# Side-chain swaps in a minibinder for an archaeal DUF116 protein

The target was a DUF116 domain-containing protein from Archaea.

Target sequence: MSSTSKIKEYIAILADKTTHLDVAKTTQAIAKKFGLSDRLVNYTHIELRNKMNEFGYRRIPFKDRALFIPHCLKNSAKCKAPYGDEGLECQRCGKCQITDLIGLAKEIGYGYVFVCPGGSMVQKLVQKYKPKAVLGVCCYDEANMGFEKFYGTQIAPQAALLLYDGCKDTKANLIEVREKMMLIDKN

Starting binder sequence: NFFERLFNSPNPRARYVAALALGVVDILSLIDPDVDPEEIFELLEEMYEEIGPEEFFEIIQELLERLQ

In silico complex, binder last:
């Protein structure tokens, strides 16, 4: 029997069981036993939360979605973009990934794109524009808080984790972000 | 661990695969305490080697959707 067939058999046996899943605590215990890094643990936790919200997210047309870009991606030494009432007003100079993310969002057709200094502005903009889905490029703690704040609302959340923790000059994996941006139900 | 090494790959699909594999181990271990996590990691590694990262990703995603 192939490994694929064995895995499918395990999942089929479990389909009849009902349980409340506390994945974060279980992941930590397994990571400790097998010597897995905190980076993999945190990434796994966020990707599972993405998966649990993906069905609702895929149903939302791109025009009703918001992309929230963290200002931490800016080139702190060279960025001359001003801050306005709705975040950093990127001038598309090309010295960091913010212009790439804005370009992707426009190409795909996202209805809203903002570059935010923090979560309080994200919440203000969500309240003002009422997108039906949000994708946040952010650190683990911000992603976790975002999933908690959108729980029980009509807004479908997704998160893409930054490659480096910190408050400036960080980076994102643009391929991962693009894949999450493009998640949509086919006709 | 194979999936820790896979997570450190520059390939974004490989990183997703590592996370999904750990997620499967977590869910199976939580639901059934008699499951041996080491055996599940070994089966997932064999599956990955047999079918490759893209098909592995698609199958695991489909299976996890059934548990929602």
């Amino acid at each position: 029997m192939s490994s694929t067939s064995k895995i499918k058999e395990y999942i089929a046996i479990l389909a009849d069981k009902t349980t409340h899943l506390d994945v974060a605590k279980t992941t930590q215990a397994i990571a400790k036993k097998f010597g897995l890094s905190d980076r993999l643990v945190n990434y796994t936790h966020i990707e599972l939360r993405n998966k649990m919200n993906e069905f609702g997210y895929r149903r939302i047309p791109f025009k009703d979605r918001a992309l929230f870009i963290p200002h931490c991606l800016k080139n702190s030494a060279k960025c001359k973009a001003p801050y306005g009432d709705e975040g950093l007003e990127c001038q598309r100079c090309g010295k960091c990934q913010i212009t790439d993310l804005i370009g992707l969002a426009k190409e795909i057709g996202y209805g809203y794109v903002f570059v935010c200094p923090g979560g309080s502005m994200v919440q203000k903009l969500v309240q003002k524009y009422k997108p039906k889905a949000v994708l946040g490029v952010c650190c683990y703690d911000e992603a976790n808080m975002g999933f908690e704040k959108f729980y029980g609302t009509q807004i479908a959340p997704q998160a893409a984790l930054l490659l480096y923790d910190g408050c400036k000059d960080t980076k994102a994996n643009l391929i991962e972000v693009r894949e999450k941006m493009m998640l949509i139900d086919k006709n | 661990n194979f999936f820790e090494r896979l997570f450190n790959s520059p390939n974004p699909r490989a990183r997703y695969v590592a996370a999904l594999a750990l997620g499967v181990v977590d869910i199976l271990s939580l639901i059934d305490p008699d499951v041996d996590p080491e055996e599940i990691f070994e089966l997932l590694e064999e599956m990955y080697e047999e079918i490759g990262p893209e098909e592995f990703f698609e199958i695991i995603q489909e299976l996890l959707e059934r548990l929602q």

Every complex here was modelled, and every binding outcome is a prediction drawn from those models, not a measurement.

## L43K

Of the two, the starting design and the L43K variant, the better predicted binder was the starting design. The swap put a positive charge in place of a greasy side chain in the binder's third helix. Neither version could be placed reliably on the target, so contacts offered no explanation.

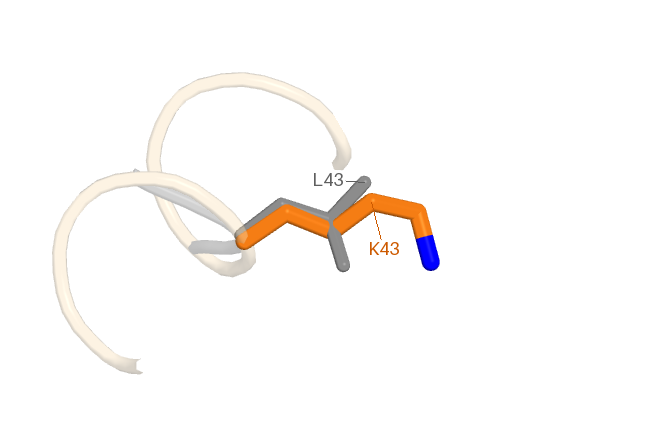
L43K, with the old binder laid onto the new pose, the old side chain gray and the new one orange; target residues, blue in these close-ups, are too distant to be drawn here. Here and below, any dashes link polar atoms that lie close in one sampled model; the text follows the consensus of the predictions, so the two can differ.

## R15Y

Next came R15Y, in the binder's second helix, and the predicted hold on the target was looser. An aromatic ring replaced a flexible, charged side chain, but again neither model settled on a binding position. The starting design remained the running best.

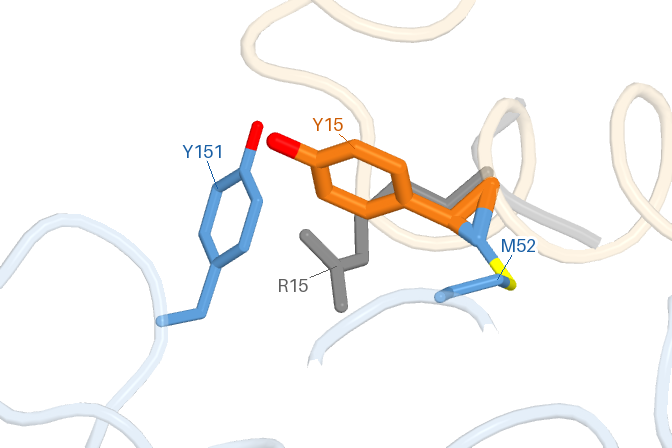
R15Y, with the old binder laid onto the new pose, shown with target M52 and Y151.

## F57Q and E65D

So here was the story with F57Q and E65D: the variant was predicted to bind better, and it became the running best. With these swaps in the fourth helix, the binder had a defined place on the target. Its D65 formed a salt bridge with target K51 and touched F55, though it sat near the like-charged E54. Binder Q57 made no consistent contact. The swaps came together, so neither could claim the credit.

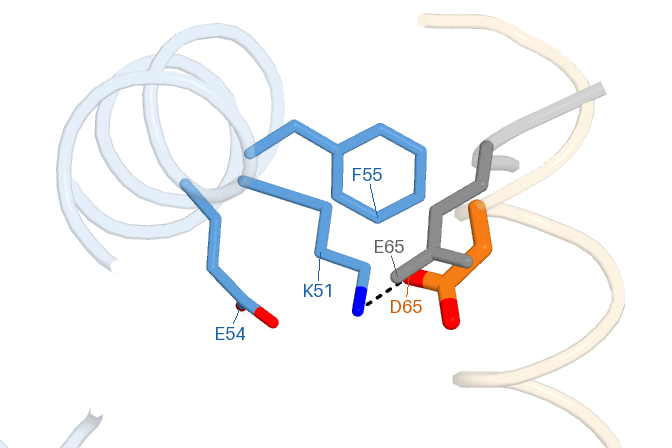
E65D with target K51, E54 and F55.

## F7E

The F7E variant was expected to bind far more weakly than the running best. In the binder's first helix, F7 had rested against target R39, L40 and Y43. With glutamate there, the binding position became uncertain. An acid beside an arginine might sound attractive, but this patch probably needed the ring's broad, nonpolar surface.

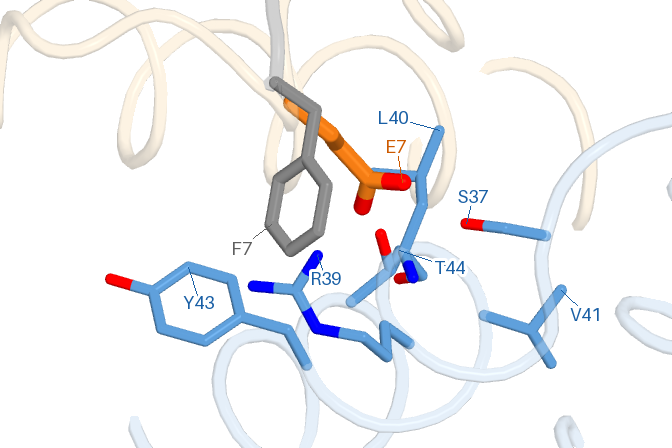
F7E, laid onto the earlier design's pose, with target residues including R39, L40 and Y43.

## F7Q and L22Y

Between the running best and the variant with F7Q and L22Y, the models favored the running best by a wide margin. Binder F7 again gave up its ring, while L22, in the second helix, had nestled among target L36, L40, V41 and T44. The variant had no dependable placement. Glutamine may have been too polar, or tyrosine too bulky; the pair could not tell us which.

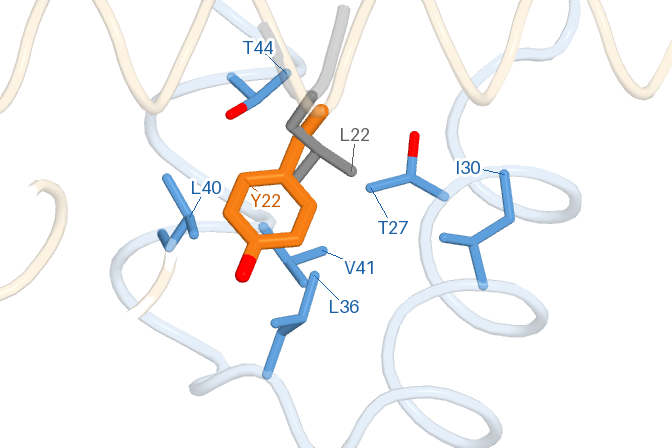
L22Y, laid onto the earlier design's pose, with target residues including L36, L40, V41 and T44.

## R15V

The swap was R15V, and the modelled grip on the target was far looser. Binder R15 had formed a salt bridge with target E176, and with valine the binder no longer settled anywhere convincingly. Valine cannot make that bridge and is an indifferent helix former, though the contacts did not establish the cause.

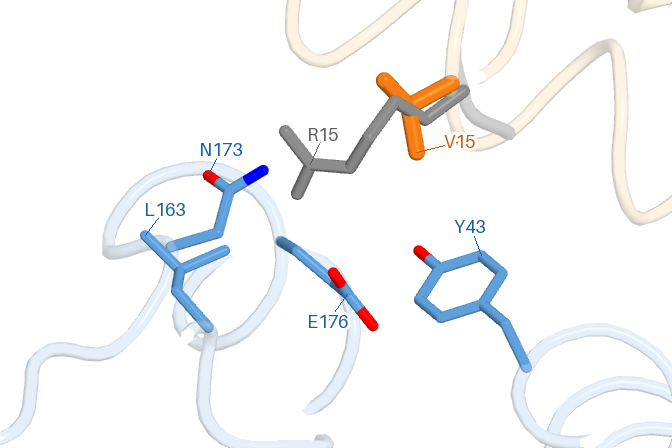
R15V with target Y43, L163, N173 and E176.

## V25M

As for V25M, the variant was predicted to bind about the same. In the binder's second helix, valine had touched target I30, and the longer methionine reached F34 as well. Elsewhere, contacts came and went: binder L28 picked up target I11, for example, while binder P12 left target N173. Extra reach brought no clear advantage, and V25 stayed.

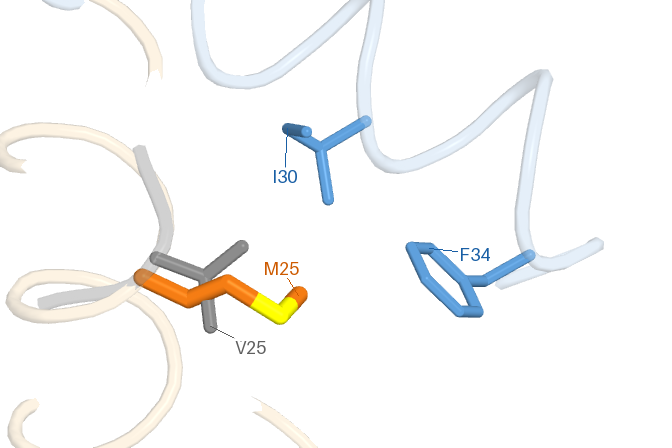
V25M with target I30 and F34.

## Y16R

The Y16R variant was expected to bind more strongly than the running best, and took its place. In the binder's second helix, tyrosine had merely leaned on target E47, whereas arginine formed a salt bridge with target E179. A long, positive side chain plausibly suited these acidic neighbors, even though binder D65 and Q68 lost some packing.

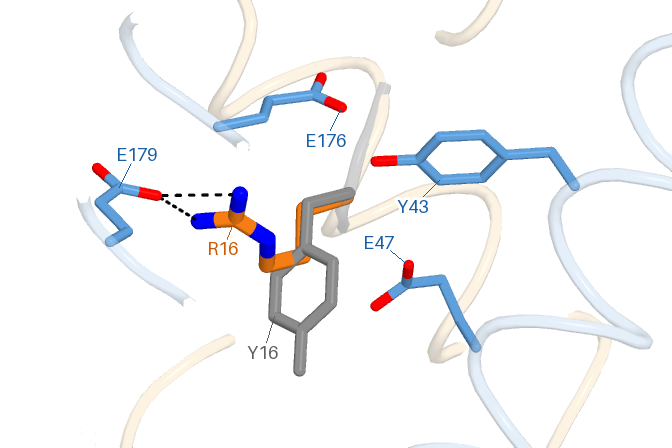
Y16R with target Y43, E47, E176 and E179.

## D65Y

Set against the D65Y variant, the running best was the better predicted binder, and it was kept. Tyrosine lay against target F55 but gave up the aspartate's salt bridge with target K51. Binder Q61 and L64 also lost contact with that lysine. The interactions around K51 apparently mattered more than the new packing, here or elsewhere.

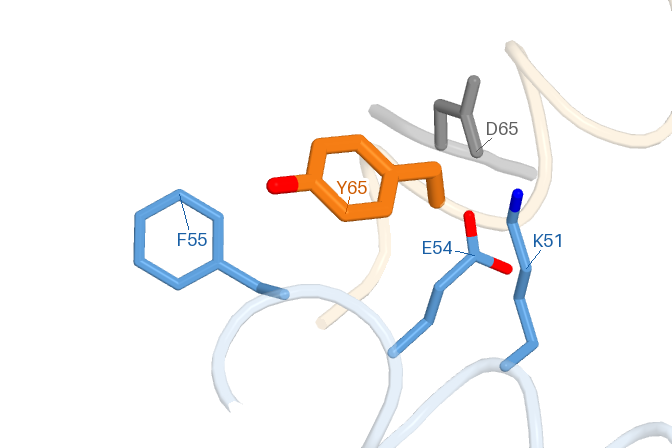
D65Y with target K51, E54 and F55.

## E4T and E46Q

These swaps were E4T and E46Q, and the computed hold was far looser. In the binder's first helix, E4 had touched target L36 and hydrogen-bonded to both the side chain and backbone of S37. In its third helix, E46 had hydrogen-bonded to target S3. The variant's position could not be pinned down. Threonine may have been too short to reach S37, but either swap could have been responsible.

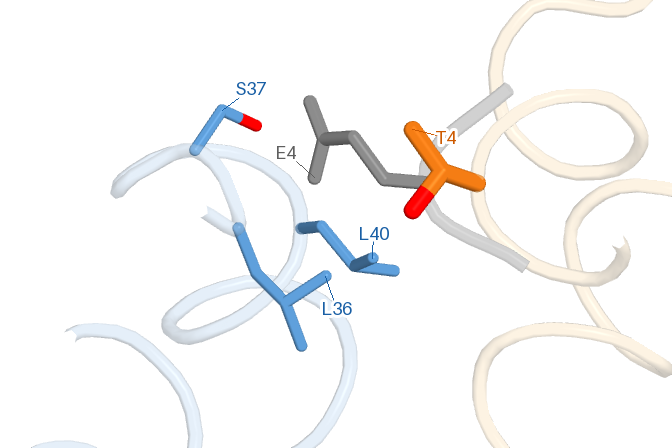
E4T with target L36, S37 and L40.

## R15P

Here was the news on R15P: the variant was predicted to bind better, and it was carried forward. By this point, binder R15 sat near target R39, positive beside positive. Proline removed that pairing and lay against target Y43. Nearby, binder P12 gained a backbone hydrogen bond to target N173, and binder R13 met I175 and took over the E179 salt bridge from binder R16.

Removing the arginine was probably not the whole story, since tyrosine and valine had fared worse, albeit in earlier backgrounds. Proline is often tolerated in a helix's first turn, and its rigidity may have helped arrange this stretch.

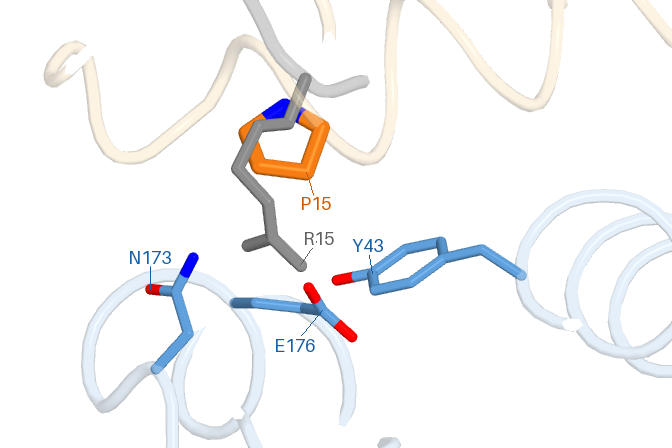
R15P with target Y43, N173 and E176.

## R16L

The R16L variant was expected to show far weaker binding than the running best. Binder R16 now formed a salt bridge with target E47 and also lay against the like-charged K180. With leucine, the model lost its clear binding position. Both uncharged residues seen here, tyrosine and leucine, trailed arginine, suggesting that the positive charge mattered.

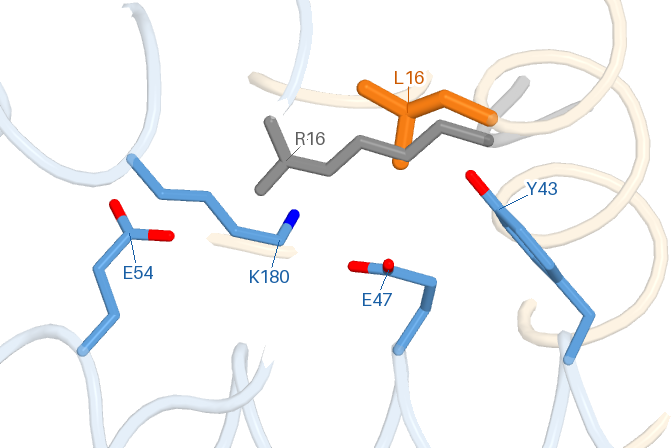
R16L with target Y43, E47, E54 and K180.

## E4Q

Of the running best and the E4Q variant, the better predicted binder was the variant, so it took over. Binder Q4 kept the hydrogen bonds to target S37 and touched L36 in place of L40, while binder N1 also regained L36. Glutamine offers the same reach without a charge, which may be easier to bury beside leucines. Still, some packing was lost elsewhere, and the contacts only partly explained the gain.

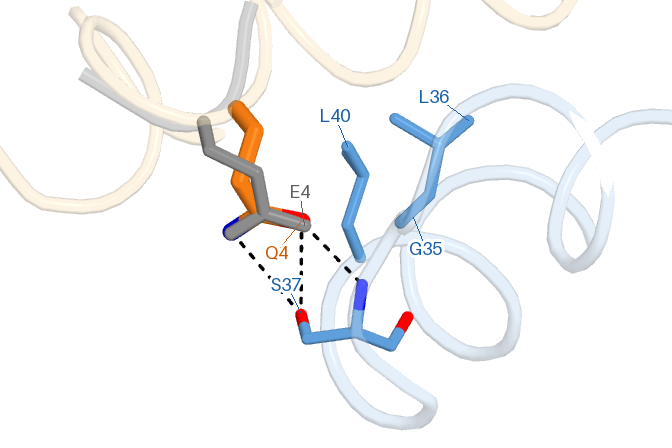
E4Q with target G35, L36, S37 and L40.

## F7Y

The swap was F7Y, and the predicted hold was looser, so F7 stayed. Tyrosine kept the ring's contacts with target R39, L40 and Y43 and even added a hydrogen bond to R39, while binder R16 lost its packing against target K180. The contacts gave no clear reason for the drop. Every replacement tried here was more polar than phenylalanine, so perhaps even a hydroxyl was costly to accommodate.

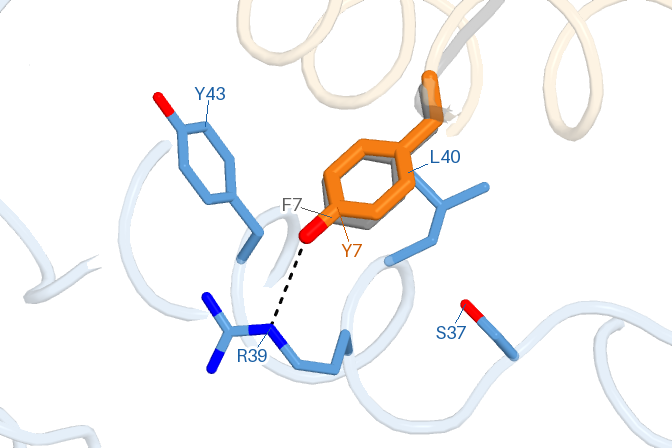
F7Y with target S37, R39, L40 and Y43.

## L30A and I31R

And the story with L30A and I31R was that the variant was predicted to bind better, becoming the running best. At the end of the binder's second helix, L30 had touched target L21 and T26. Alanine met V23 and T26 and made a backbone-to-backbone hydrogen bond with L21, perhaps because its small size let the chains approach.

Binder I31 had touched target L14 and K17. Arginine lay against H20 instead, while binder D32 picked up L14 and K17. Binder Q68 lost its hydrogen bonds to the target's backbone. Neither swap was tested alone, so the gain belonged to the pair.

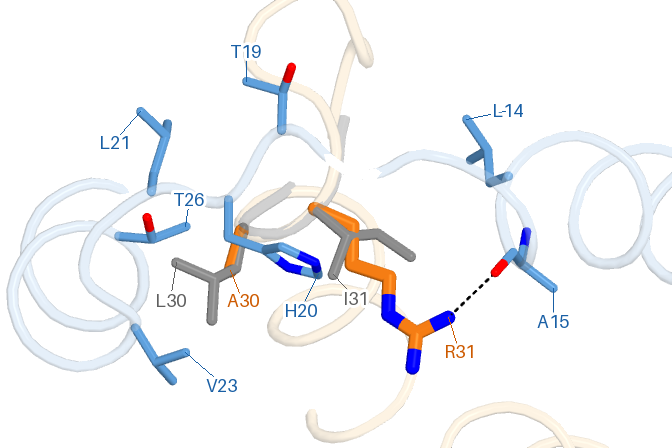
L30A and I31R with target residues including L14, H20, L21, V23 and T26.

## The final design

That variant was the overall best, carrying E4Q, R15P, Y16R, L30A, I31R, F57Q and E65D. It was predicted to bind far better than the start, with a confidently modelled interface.

Final binder sequence: NFFQRLFNSPNPRAPRVAALALGVVDILSARDPDVDPEEIFELLEEMYEEIGPEEFQEIIQELLDRLQ

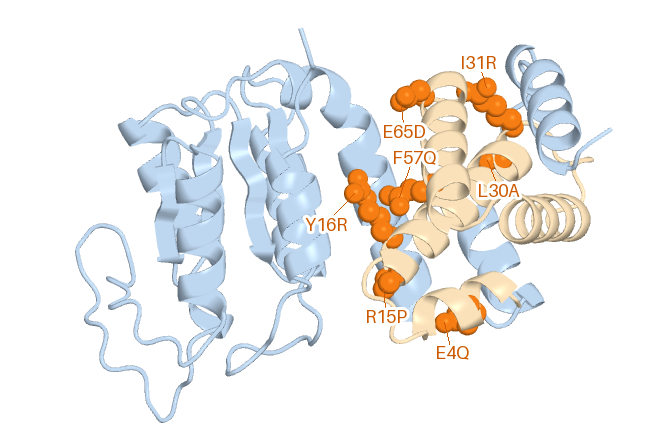
The whole final complex, with the target pale blue, the binder pale orange and the side chains that differ from the start as orange spheres.

## What this target wants

The predictions favored nonpolar cover for the target's L36, L40 and Y43, supplied by phenylalanine at binder position 7, proline at 15 and leucine at 22. They also favored glutamine at binder position 4, hydrogen-bonding to target S37. Further hydrophobic contacts, not probed by swaps, included binder L28, L63 and L67 on target I11, and binder P37 and F41 on target I30 and F34.

Around those patches, the models favored complementary charges: arginine at binder position 16 for target E47, and aspartate at 65 for target K51, with the untested binder R13 serving target E179. Alanine at binder position 30 and arginine at 31 suited the target's loop around H20 and L21, at least together.

The predictions argued against polar replacements for binder F7, even tyrosine, against valine or tyrosine at 15, and against trading the salt bridges at 16 and 65 for nonpolar bulk.